Designing a nanobody against a HigA family antidote protein

The target is an addiction module antidote protein of the HigA family from Coriobacteriia, or possibly one domain of it. The site is mostly helical and also takes in nearby loops and the first few residues of the chain.

Target sequence: MGISQYRLAKAIHKPQSAISDIVHGRRAITTEMAWLLSQALGTTPQFWLNLETTYQLKTFDTTAMPQVVAL

Starting nanobody: QVQLQESGGGLVQAGGSLRLSCAASGNIPSDEPMGWYRQAPGKEREFVAAIFRGGTFLYADSVKGRFTISRDNAKNTVYLQMNSLKPEDTAVYYCAADSSPYWGQGTQVTVSS

Computed backbone of the complex, before any changes:
């Protein structure tokens, strides 16, 4: 069964713009939103939070960071 | 732990088609949620499509009607059939799975006008 962004927004009691912003990366996925999505779609909340954190780690620019020597 | 390997990307003309694959290896739960997201240089990540337990699916509005997500549970593989491709679909496509905190290396899709 296909689920639209509109039906998803209604199911979790949020405006369509909140779903659209998350889908397009304009809005970070919060713990509250991850939990709501998990209940509606049958995932863990981690599924949604991991998208956000993996993206942030993968795009982090380390070239400006100081050199760190392992202890 | 679960490892994900994306494949099937390439260069294609606008209006063309590609089929992406994401093979999951390791101790993966049956029927687990899996999906695709993408990122072009200088742009935010974008959710593309996901398939959930029982075969329920969700598409981003920007790809609905053009992309189809499907699953082969015997192979632990999720597919993304991409039709009517547009230059704005150009991105690295990444696979995600509910049981893994990590994505694969991604597969590049380039759509020339």
């Amino acid at each position: 069964m296909g689920i639209s962004q509109y039906r998803l927004a209604k199911a979790i009691h949020k405006p369509q713009s909140a779903i659209s912003d998350i889908v397009h990366g304009r809005r970070a996925i919060t713990t509250e939103m991850a939990w709501l999505l998990s209940q509606a779609l049958g995932t863990t909340p981690q599924f949604w939070l991991n998208l956000e954190t993996t993206y942030q780690l993968k795009t982090f620019d380390t070239t400006a960071m100081p050199q760190v020597v392992a202890l | 732990q679960v490892q994900l390997q994306e494949s099937g990307g390439g260069l294609v003309q606008a209006g063309g088609s590609l089929r992406l694959s994401c093979a999951a290896s390791g101790n993966i739960p049956s029927d687990e949620p899996m999906g695709w997201y993408r990122q072009a240089p200088g742009k935010e990540r974008e959710f593309v499509a996901a398939i959930f337990r029982g075969g329920t699916f969700l598409y981003a509005d920007s790809v609905k009607g053009r992309f189809t997500i499907s699953r082969d549970n015997a192979k632990n593989t999720v597919y993304l059939q991409m039709n009517s491709l547009k230059p704005e679909d150009t991105a690295v496509y990444y696979c995600a799975a509910d049981s893994s905190p990590y994505w694969g290396q991604g597969t590049q899709v380039t759509v020339s006008s």

Numbering runs sequentially along each chain and follows no antibody scheme. Every structure and outcome here is computed rather than measured, with each effect judged by comparing predicted interfaces.

At the start, the nanobody uses both its framework and its CDR loops. Framework R45 forms a salt bridge with target E52, CDR2 lies along target M1 to I3, and CDR3 reaches target T44 and F47. Each round makes substitutions in the incumbent, the best design so far, and is judged against it.

Round 1. Introduced into the binder, F57Y, Y59L and S100L give a predicted affinity that is improved. In CDR2, Y57 keeps the backbone hydrogen bonds to target M1 and I3 and still rests against M1 and G2. Binder positions 59 and 100 remain peripheral, while R45 gains contact with target L51. These small differences do not clearly explain the gain, but all three substitutions carry forward.

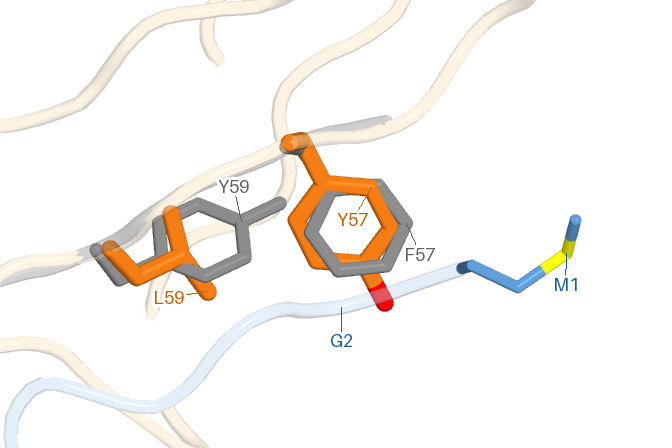
F57Y and Y59L beside target M1 and G2, with old side chains gray, new ones orange and target residues blue. Dashes in these pictures mark polar contacts in a single prediction; some don't hold up in repeat predictions, and the text doesn't count them.

Round 2. What is modeled here is P33Q, F52I and L100T, and the set appears to impair binding severely. No reliable complex emerges. In the incumbent, P33 of CDR1 meets target T43, and F52 of CDR2 lies against target L41, T43 and W48. Disturbing that shared patch is a plausible cause.

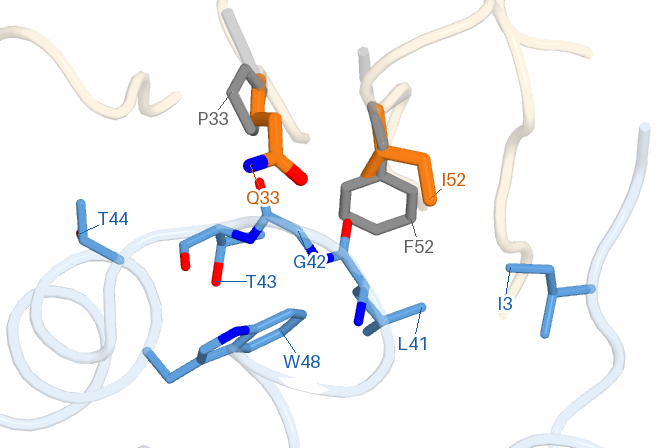
P33Q and F52I overlaid on the earlier pose, with target L41, T43 and W48.

Round 3. With G55E and D98W, the predicted complex seems far more loosely bound, and its arrangement is uncertain. Binder G55 only grazes target M1, but D98 in CDR3 hydrogen bonds to both the backbone and side chain of target T44. Tryptophan is much larger and lacks aspartate's acceptor oxygens, so it may be the costlier change.

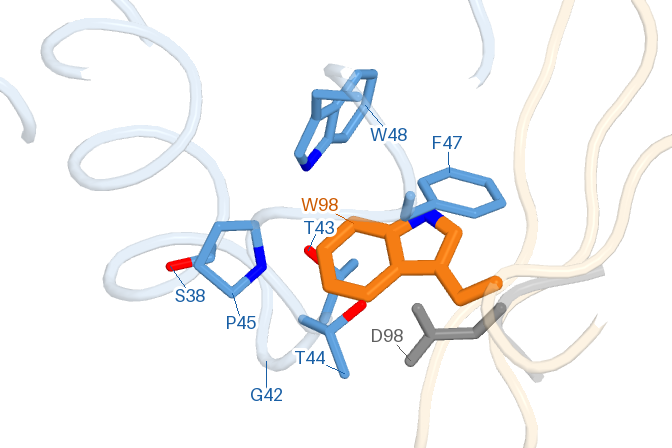
D98W overlaid on the earlier pose, near target T43, T44 and F47.

Round 4. In the binder, G35R and Y57K give a predicted affinity that is badly compromised. There is no dependable structure to inspect. Arginine brings bulk and charge to a CDR1 position beside the nonpolar ring of target F47, while lysine replaces the ring that covers target M1 and G2. Either could hurt.

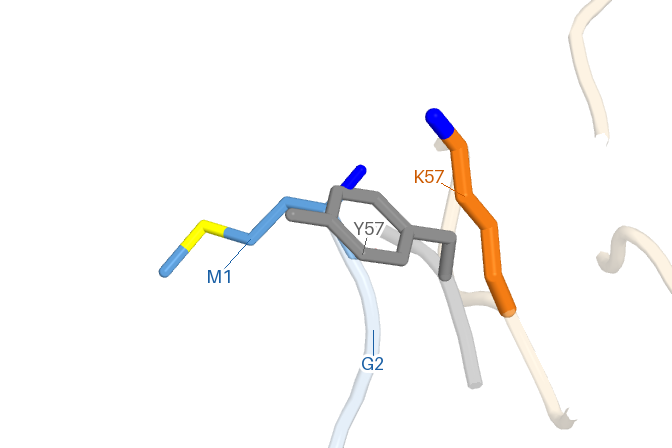
Y57K beside target M1 and G2.

Round 5. Modeled next are G35S and Y57V, which appear to weaken binding greatly, leaving the nanobody without a convincing placement. Serine is small, but it still puts a polar group near target F47. Valine may be too short to cover target M1 and G2 as tyrosine does.

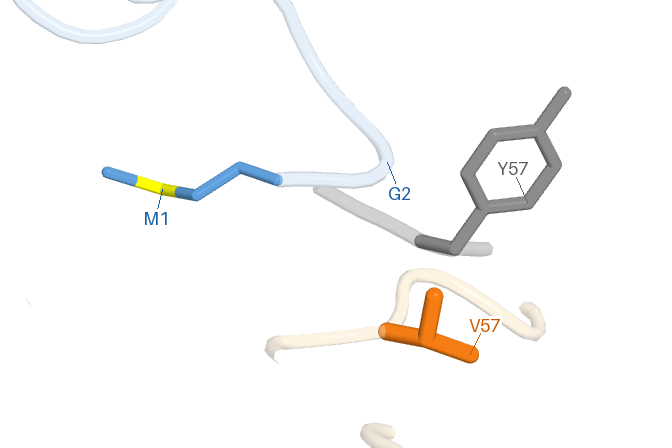
Y57V with target M1 and G2.

Round 6. With G35Q, L100F and P101V, the modeled complex seems much more loosely bound, and its geometry cannot be trusted. In the incumbent, G35 skims target F47, L100 skims target N50, and P101 skims target N50 and T54. With so little contact to lose, the cost may come from a polar residue at 35 or a reshaped CDR3.

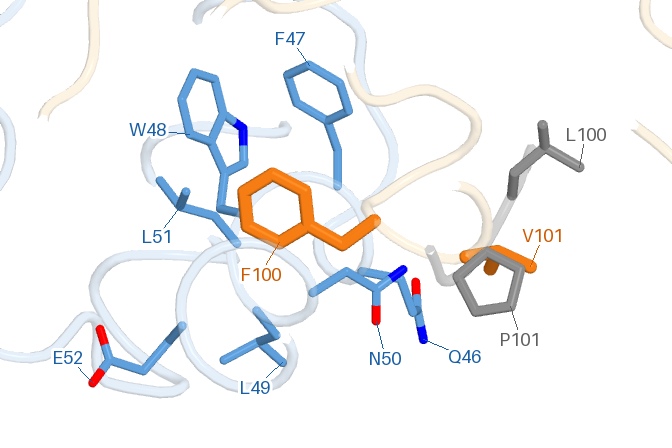
L100F and P101V placed on the earlier pose, alongside target Q46 to E52.

Round 7. Together, G55R, Y57M and A97T give a computed affinity that is sharply reduced. No clear binding mode remains. The binder gives up its ring at target M1 and G2, along with a glycine that may help CDR2 turn, and adds a branched side chain near target F47. Their effects cannot be separated.

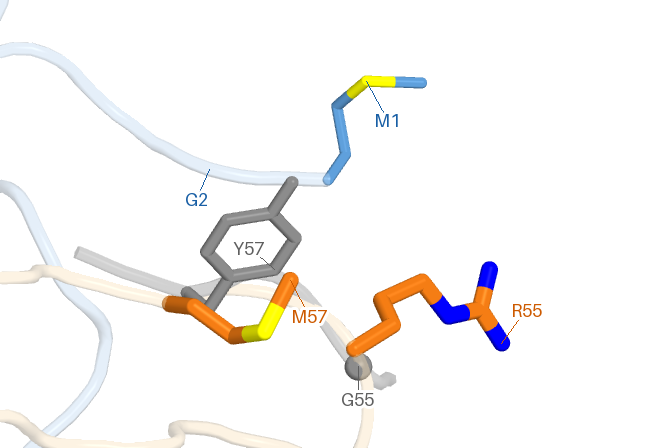
Y57M and G55R near target M1 and G2.

Round 8. The model now takes Y57L, L59Y and A97S, and these appear to impair binding. L57 keeps the backbone bond to target I3 but loses the one to M1, as well as the packing against M1 and G2. This suggests the ring helps seat CDR2. Binder Y59 and S97 touch the target only lightly, and a new contact between binder L58 and target L8 does not make up the loss.

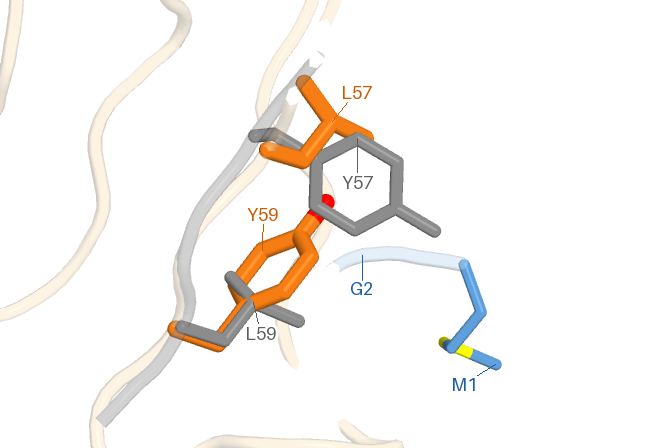
Y57L and L59Y beside target M1 and G2.

Round 9. With P33L, A97Y and Y102F, the predicted complex seems far less tightly bound, with no credible arrangement. The proline against target T43 is gone, and tyrosine may crowd the space beside target F47 where alanine fits. Binder Y102 has only a faint contact with target T54 to lose.

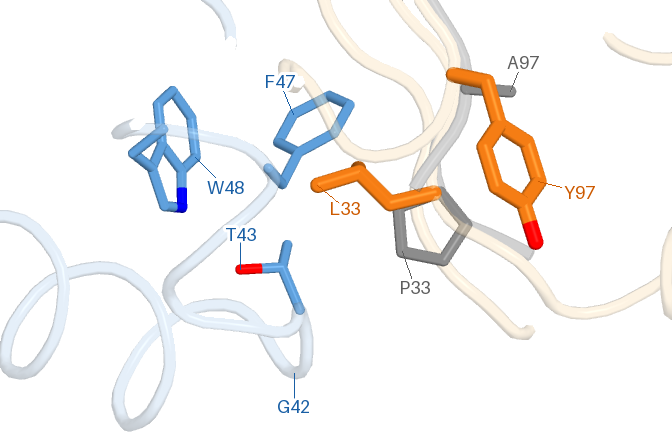
P33L and A97Y overlaid on the earlier pose, with target T43, F47 and W48.

Round 10. Introduced into CDR3, D98Y and L100T give a predicted affinity that is heavily compromised. The new contacts cannot be read with confidence. As in round 3, a large aromatic replaces the aspartate bonded to target T44, which points to those bonds being important, although L100T may contribute.

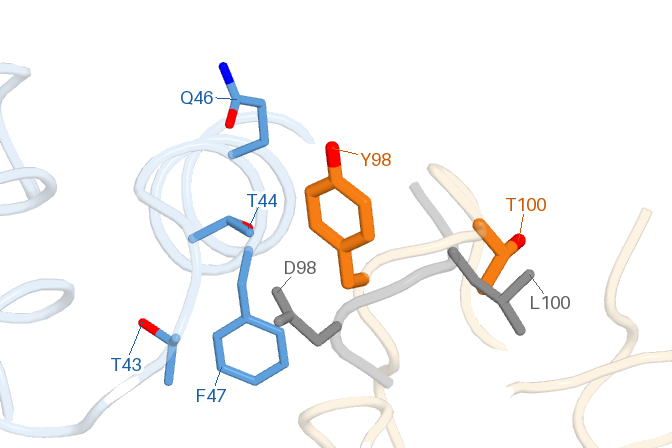
D98Y and L100T near target T43, T44, Q46 and F47.

Round 11. What is modeled in this case is Y57R with A97D, and the pair appears to weaken binding. R57 holds both backbone bonds but no longer lies against target M1 and G2, and binder D98 loses touch with target T43. D97 also sets a charge beside target F47, probably a poor match.

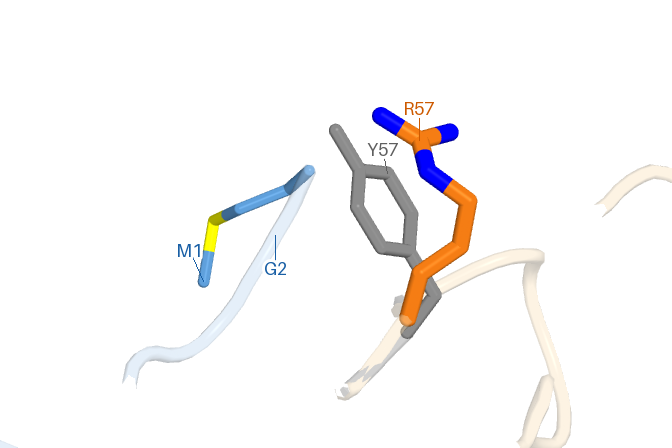
Y57R next to target M1 and G2.

Round 12. With G35L and L58F, the predicted complex seems more tightly bound. Where glycine hardly reaches the target, L35 nestles against target F47, W48 and L51, apparently filling a hydrophobic gap. In CDR2, position 58 trades target I3 for Q5 and V23. The binder's own F47 gains target I22 and I29, and its R45 backbone bonds to target Y55, though some framework contacts with target L51 and K58 disappear. Either substitution could drive the gain, and both join the incumbent.

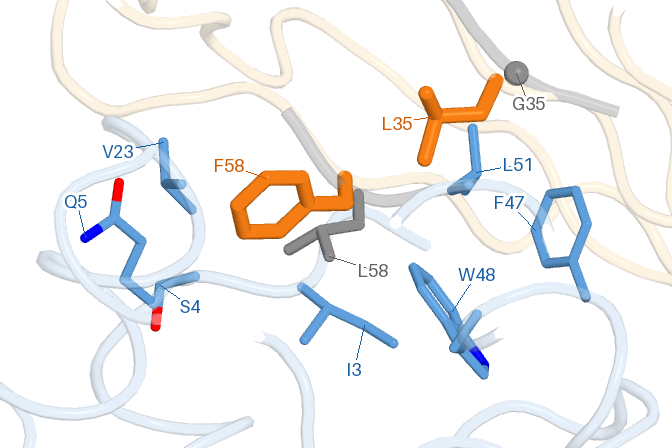
G35L and L58F among target Q5, V23, F47, W48 and L51.

Round 13. In the new incumbent, F52T, F58Y and Y102N give a computed affinity that is reduced. T52 retains target L41 but loses T43 and W48, and Y58 retains target Q5 but loses V23. Binder F47 also parts from target W48, while N102 merely brushes target T54. The lost packing likely outweighs new contacts made by binder R45 and A96.

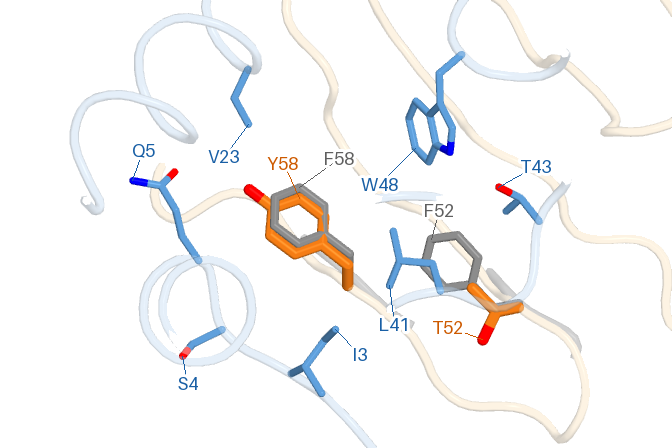
F52T and F58Y with target Q5, V23, L41, T43 and W48.

Round 14. Modeled together, P33F, A96V and Y102A appear to impair binding severely, and no trustworthy complex results. Phenylalanine may be too large against target T43, and valine may crowd the spot where A96 approaches target F47 and L51. Binder Y102 has no steady target contact, so any effect there is probably indirect.

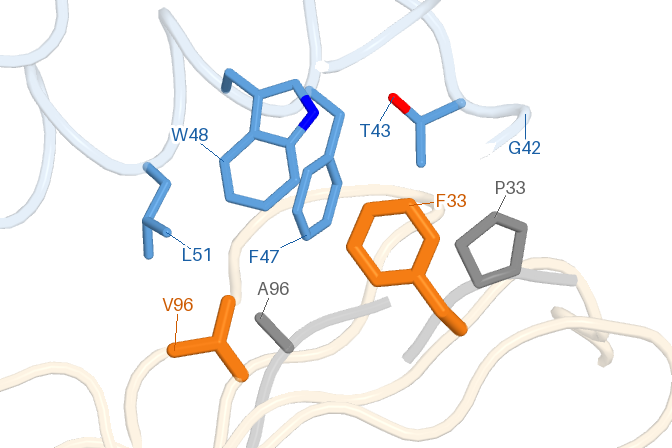
P33F and A96V placed on the earlier pose, near target T43, F47 and L51.

Round 15. With F52Y, A96P and Y102G, the modeled complex seems much more loosely bound, and the nanobody's position is unresolved. Tyrosine adds a hydroxyl by the largely nonpolar target L41 and W48, but proline and glycine could just as well upset the CDR3 backbone.

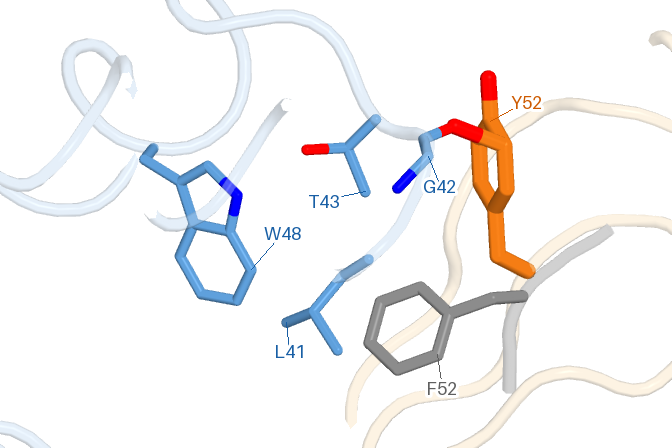
F52Y beside target L41, G42, T43 and W48.

Round 16. Introduced into the binder, F52R and F58L give a predicted affinity that is greatly compromised. R52 keeps target L41 and bonds to the backbone of A40, but gives up T43 and W48. L58 shifts from target Q5 and V23 to I3 and S4, and binder F47 loses target I22, I29 and W48. The new hydrogen bond seems a poor trade for that much packing.

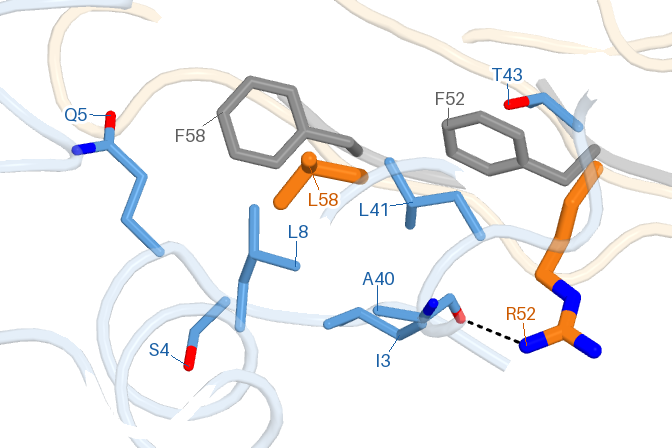
F52R and F58L with target I3, S4, Q5, A40, L41 and T43.

The best design is the one from round 12, carrying G35L, F57Y, L58F, Y59L and S100L. It is predicted to bind far better than the starting nanobody, and its interface is modeled with confidence.

Final sequence: QVQLQESGGGLVQAGGSLRLSCAASGNIPSDEPMLWYRQAPGKEREFVAAIFRGGTYFLADSVKGRFTISRDNAKNTVYLQMNSLKPEDTAVYYCAADSLPYWGQGTQVTVSS

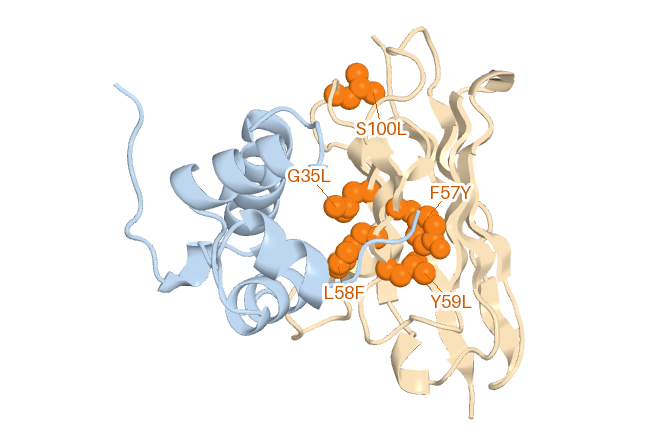
The final complex, with the target pale blue, the binder pale orange and side chains that differ from the start shown as orange spheres.

The predictions favor a binder that covers the target's hydrophobic patches: leucine at binder position 35 against target F47, W48 and L51, phenylalanine at 52 against target L41 and W48, and phenylalanines at 47 and 58 around target V23. They also favor an aromatic ring at 57, where the binder backbone pairs with target M1 and I3, and proline at 33 beside target T43. The polar anchors to keep are binder D98 on target T44 and binder R45 on target E52, although the framework is never varied.

Designs fare worse in the predictions when they carry polar residues at binder position 35, nonaromatic ones at 57, large aromatics at 98, replacements for P33 or F52, or anything bigger at G55, A96 or A97. Because every round combines substitutions, these preferences are inferred from patterns across rounds, and none is isolated.